User: The target is a GNAT superfamily N-acetyltransferase from Actinomycetes: MKQTQLIPPPPRRTDDFVVRRAAPDDHGKLSAMLDGLSELSLYFRFQTAVGHPPRAALIEPLLNSSGDSWVAERNNHVVAHAMWAWAHGTTDTPTAELAAIVADPYQGRGLGTRMLNLAATQARAAGAEQLLLVVSTANDRTLRLIRRHWPNAPTERDGPLINFTIPTT

The starting design is an 82-residue minibinder: MRIKDVDISREGDDLLVHLPREDARRFRRELTVPPVGHPIKDGGYLFIIPKRNVSAIREALIRAAVGLTEEEIDRLLNEALS

Co-folded model of the target and the binder:
């Protein structure tokens, strides 16, 4: 039988995620997260190979969106990023494209869902009447997540991609 | 430099091609070299492509029918490379 401590240690918060708005000062932390992602995770997010370290021109729009963006931190490291941005030019309906990525060790714990829900909520508050998600047909985890969360969303196949259009109203 | 809704600039050894979403969708299909990134930006996508691949950019812009003449495309590319 394991000995019980008389004075419990203080709670540790090393597993807590702090979700906050991204800021320009996050460039280094976000670059480090992206540089450490698996090639599959990078491909699923950006649909191409990404250089190491990532180009500044790749990072800047992730921190300075026409909509907004957020990071999740753990132990002073960025471990997830999500954003929304206005998708102009193809419809009269105000449409926001959502994107999210979670560092490989933290996938499968609900963090991606939390970050996407945050982006979706804020895009709707900003006036989006539709949400757009563009997902690789090979990304089984994300496809299951979207279909579970928005089971009736219209879809359009675009080669190796599926576009999900989600009404906010 | 921007002509209509297409912007091309240079950062170091890369050309940065910004396109509205539907133009970007077609451009991506026509591009014969991989970009080194194409994040969502300003209602479209910013394609980051090494400048040694300028011919592939030119051909992809023409085939994607981005609403520019070949002269306009050449003007954008020449300005970015100057």

Where do they meet?

Reply: The binder's third and fourth strands lie against target R55, A57, L58 and P61, and a binder loop meets target T48. Arginines on the binder's first helix pair with target E97, E156 and D158. All structures and binding changes here are computed predictions, not observations.

User: With P to A at binder position 35, is binding tightened or loosened?

Reply: Loosened greatly, the prediction says. Binder P35 sits in the loop, resting against target T48 and hydrogen-bonding to it through the backbone. With alanine, the binder has no reliable placement. Proline restricts the backbone, so it may hold the loop in shape. The starting sequence remains the working design.

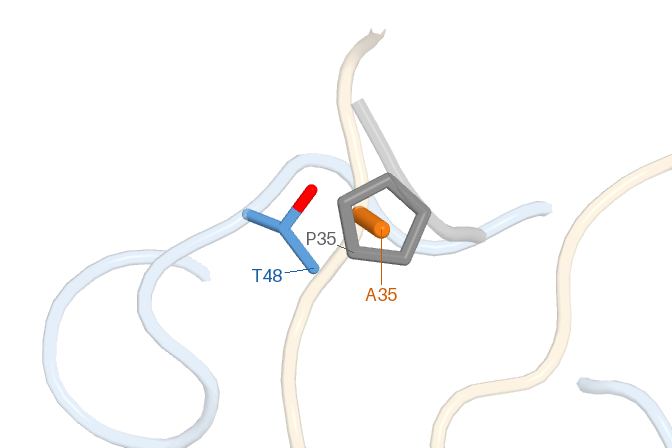
P to A at position 35, overlaid on the earlier pose near target T48, with the old side chain gray, the new one orange and target residues blue. Here and below, any dashes link polar atoms that lie close in one sampled model; the text follows the consensus of the predictions, so the two can differ.

User: Give a verdict on T to S at position 32: tighter, looser, or the same?

Reply: Tighter, as predicted. The swap removes a methyl group from the binder's loop, but neither residue keeps a consistent contact with the target, so contacts don't explain the gain. S32 enters the working design.

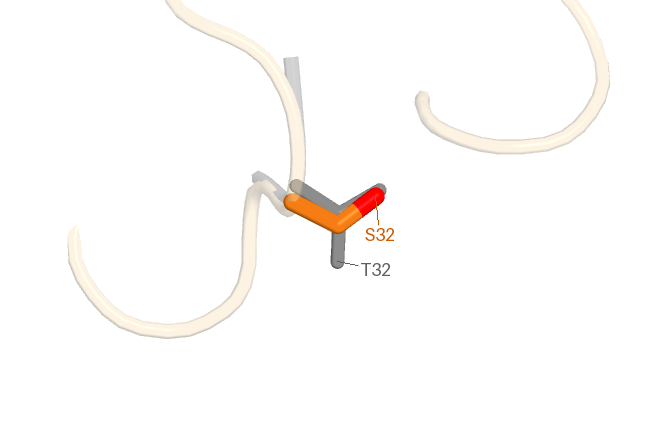
T to S at position 32, with no target residue near enough to draw.

User: Rate P to A at position 35 with S32 in place: helps, hurts, or neutral?

Reply: It hurts predicted binding badly. Proline's hydrogen bond and packing with target T48 again give way to an uncertain placement. The nearby serine apparently doesn't compensate, and P35 stays.

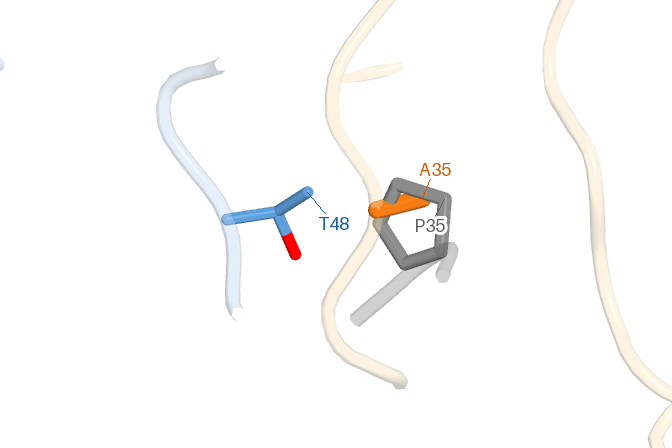
P to A at position 35, overlaid on the working design's pose beside target T48.

User: After R to Y at position 25, does binding go down?

Reply: Yes, predicted binding drops sharply. Binder R25, on the first helix, forms salt bridges with target E156 and D158. Tyrosine only grazes target L132, V134, D158 and N163. A neutral ring probably cannot replace a positive charge facing these acidic side chains, and R25 is kept.

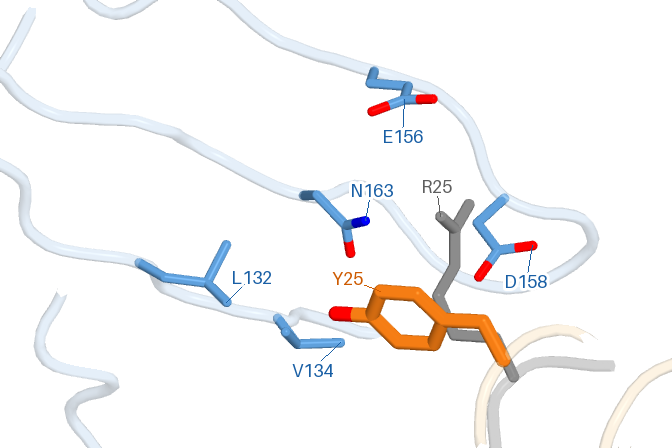
R to Y at position 25, with target L132, V134, E156, D158 and N163.

User: What's I to A at position 48 likely to do to binding?

Reply: It is expected to diminish it greatly. Binder I48, on the fourth strand, nestles against target R55, A57 and L58, whereas alanine just brushes A57. Elsewhere, binder Y45 gains packing against target E97, and binder P35 loses its packing against target T48. Alanine seems too small to cover the patch, so I48 remains.

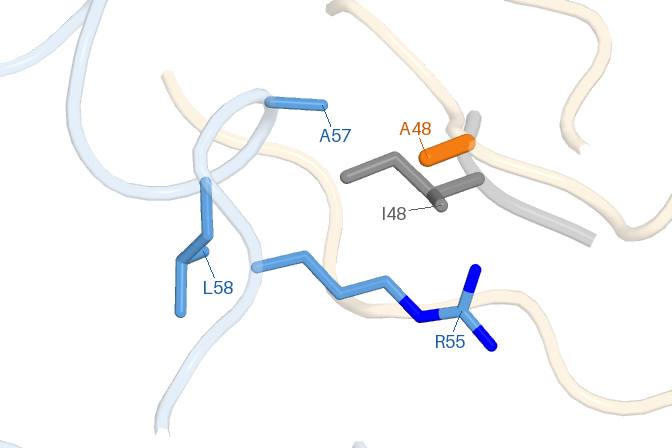
I to A at position 48, with target R55, A57 and L58.

User: With I to L at position 48, is binding tightened or loosened?

Reply: Loosened, by the look of the prediction. Leucine meets the same target residues, R55, A57 and L58, so contacts alone don't account for the loss. Isoleucine branches closer to the backbone, which may suit the strand or fit this surface better. The swap is dropped.

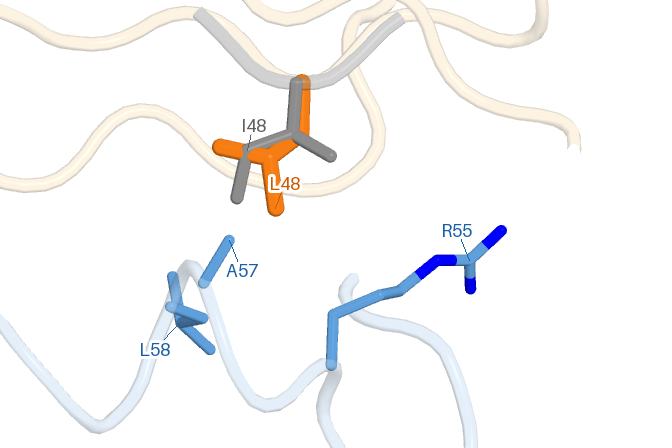
I to L at position 48, beside target R55, A57 and L58.

User: Your verdict on P to M at position 39: tighter, looser, or the same?

Reply: Much looser, as modelled. Binder P39, in the third strand, lies against target L58 and P61. With methionine, no dependable bound arrangement emerges. The patch is nonpolar, but this side chain may be too long for it. The working design is unchanged.

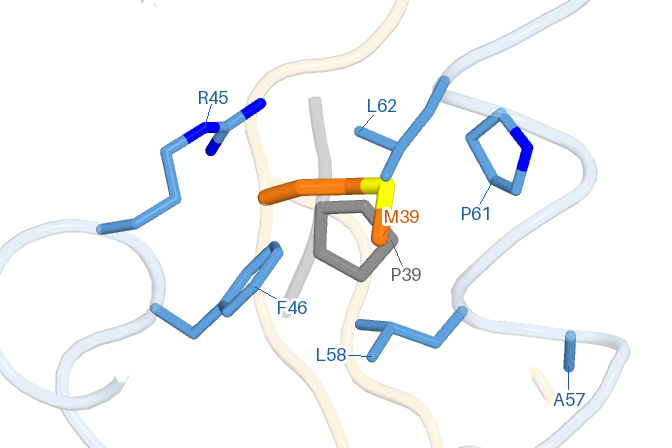
P to M at position 39, with target R45, F46, A57, L58, P61 and L62.

User: Rate I to Y at position 48: helps, hurts, or neutral?

Reply: It hurts severely in the prediction. Where isoleucine fits against target R55, A57 and L58, tyrosine leaves the binder's position uncertain. Its large ring and polar tip may be hard to accommodate there. I48 stays.

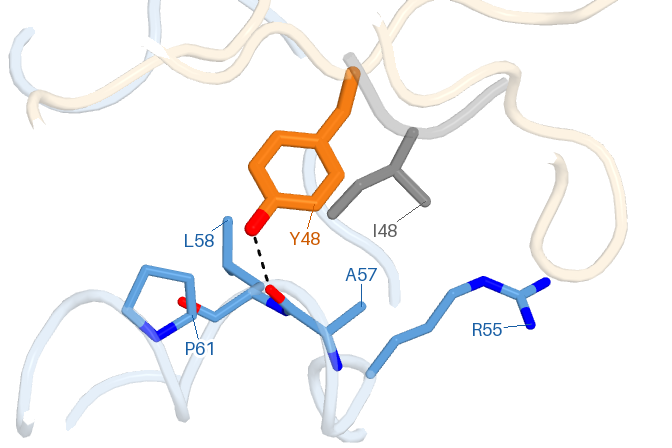
I to Y at position 48, with target R55, A57, L58 and P61.

User: Does binding fall after R to P at position 25?

Reply: Yes, computed binding falls steeply, and the binder cannot be placed reliably. Proline has no charge to pair with target E156 and D158, and it may also distort the binder's helix. Together with the tyrosine trial, this suggests the charge matters. R25 is retained.

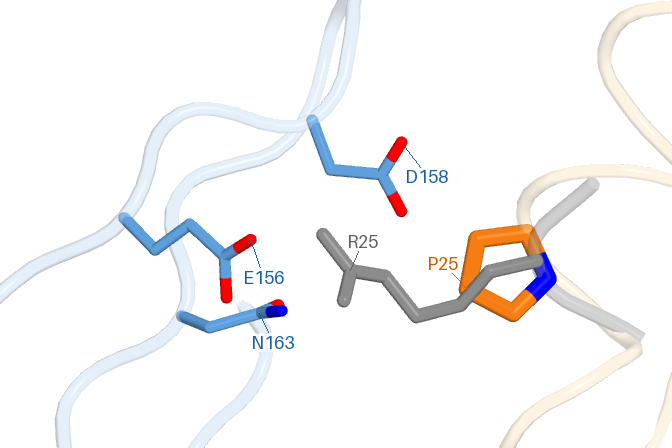
R to P at position 25, overlaid on the earlier pose with target E156, D158 and N163.

User: What's I to R at position 48 likely to do?

Reply: Likely diminish binding a great deal, the prediction says, with no trustworthy pose. Arginine would bring a positive charge beside target R55 and the nonpolar A57 and L58, plausibly a poor exchange for isoleucine's packing. The swap is not carried forward.

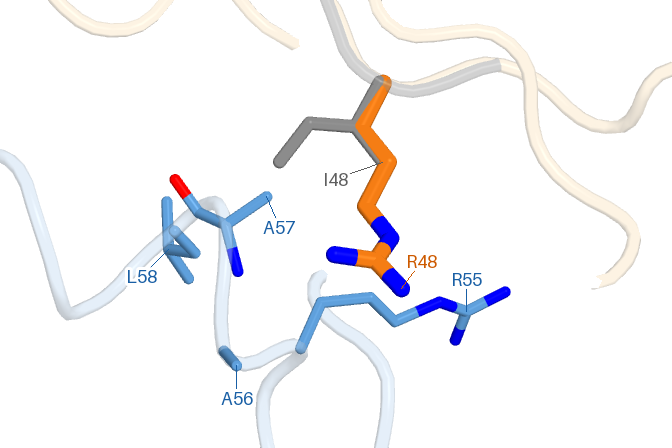
I to R at position 48, overlaid on the earlier pose with target R55, A56, A57 and L58.

User: Does P to Q at position 35 tighten or loosen binding?

Reply: It loosens modelled binding markedly. Glutamine can form hydrogen bonds, yet no settled arrangement replaces proline's contacts with target T48. As with alanine, a more flexible loop is a possible cause. P35 remains.

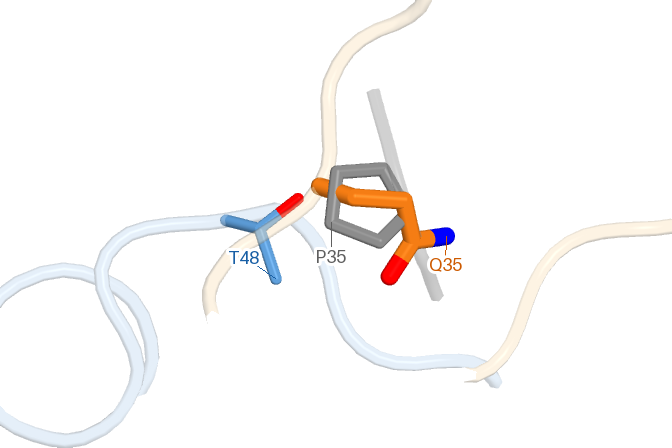
P to Q at position 35, overlaid on the earlier pose near target T48.

User: Give a verdict on P to I at position 35: tighter, looser, or the same?

Reply: Far looser, by prediction. Isoleucine could in principle offer target T48 a nonpolar surface, as proline does, but the binder's placement becomes unreliable. Nonpolar character alone seems insufficient, and the working design keeps proline.

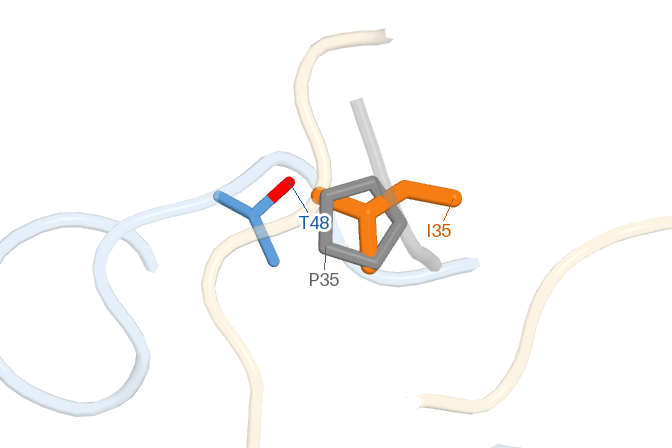
P to I at position 35, overlaid on the earlier pose beside target T48.

User: Rate P to Y at position 35: helps, hurts, or neutral?

Reply: It hurts computed binding heavily, leaving no credible pose in which to check the contact with target T48. Small, polar, branched and aromatic replacements all fare alike, which points to proline's backbone-linked ring as the useful feature. P35 is kept.

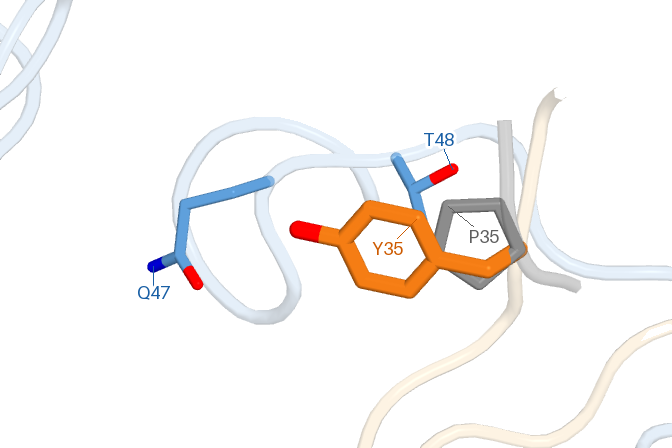
P to Y at position 35, overlaid on the earlier pose with target Q47 and T48.

User: After E to D at position 11, does binding go down?

Reply: No, it is predicted to go up instead. The swap shortens a side chain on the binder's first strand while keeping its negative charge. Both versions only skim target A57, so the contacts leave the gain unexplained. D11 joins S32 in the working design.

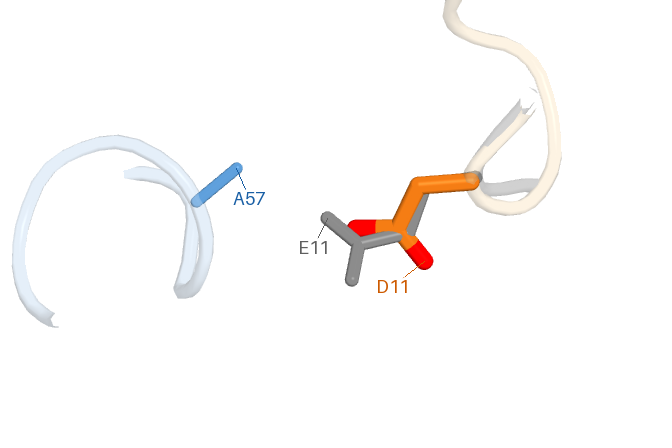
E to D at position 11, with target A57.

User: What's P to V at position 39 likely to do?

Reply: It is expected to enhance binding greatly. Valine keeps proline's packing against target L58 and P61, and binder L46 now settles against target A57. Valine favors strands and is compact, so it may support the binder's sheet while fitting where methionine seemingly cannot. V39 is carried forward.

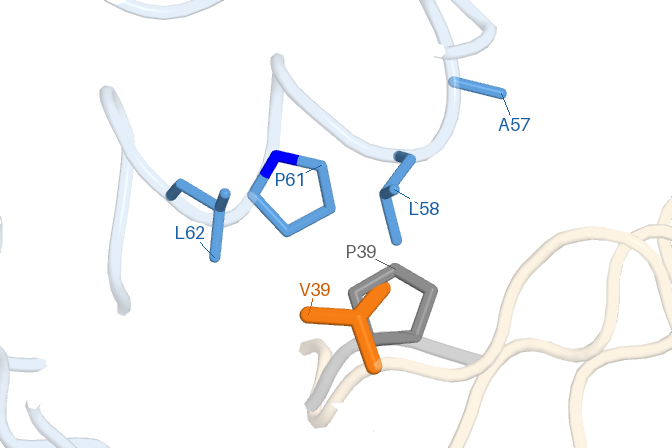
P to V at position 39, with target A57, L58, P61 and L62.

User: With R to P at position 28, is binding tightened or loosened?

Reply: Seemingly neither, as predicted binding is about level. Binder R28, on the first helix, leans on target Q47 and hydrogen-bonds to its backbone, while proline makes no lasting target contact. Those interactions may contribute little, though the contacts don't show why the helix tolerates proline here. The working design keeps R28.

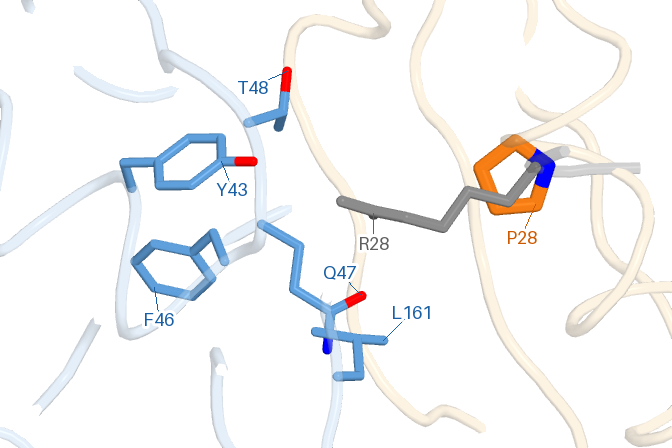
R to P at position 28, with target Y43, F46, Q47, T48 and L161.

User: Which design comes out best overall?

Reply: The one combining T to S at position 32, E to D at position 11 and P to V at position 39. It is predicted to bind far better than the start, with a confidently modelled interface: MRIKDVDISRDGDDLLVHLPREDARRFRRELSVPPVGHVIKDGGYLFIIPKRNVSAIREALIRAAVGLTEEEIDRLLNEALS

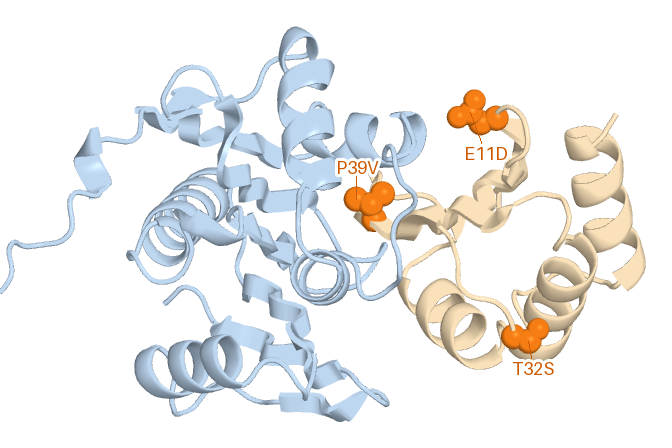
The whole final complex, with the target pale blue, the binder pale orange and side chains that differ from the start as orange spheres.

User: What does this target want from a binder?

Reply: The predictions favor compact nonpolar side chains that branch near the backbone on the binder's strands: V39 against target L58 and P61, and I48 against target R55, A57 and L58. They also favor proline at binder position 35, beside target T48, and arginine at position 25, facing target E156 and D158. Binder S32 and D11 are preferred for reasons the contacts don't reveal.

Around these, binder D14, R29 and K41 form salt bridges with target R55, D158 and E60, respectively. Binder H38 hydrogen-bonds to target F46 and Q47, and binder Y45 to target E97, though no trial tests these supporting residues.

The predictions argue against replacing binder P35, removing the charge at position 25, or putting a long methionine at 39. At position 48 they disfavor small, aromatic or positively charged replacements, and even leucine falls short of isoleucine.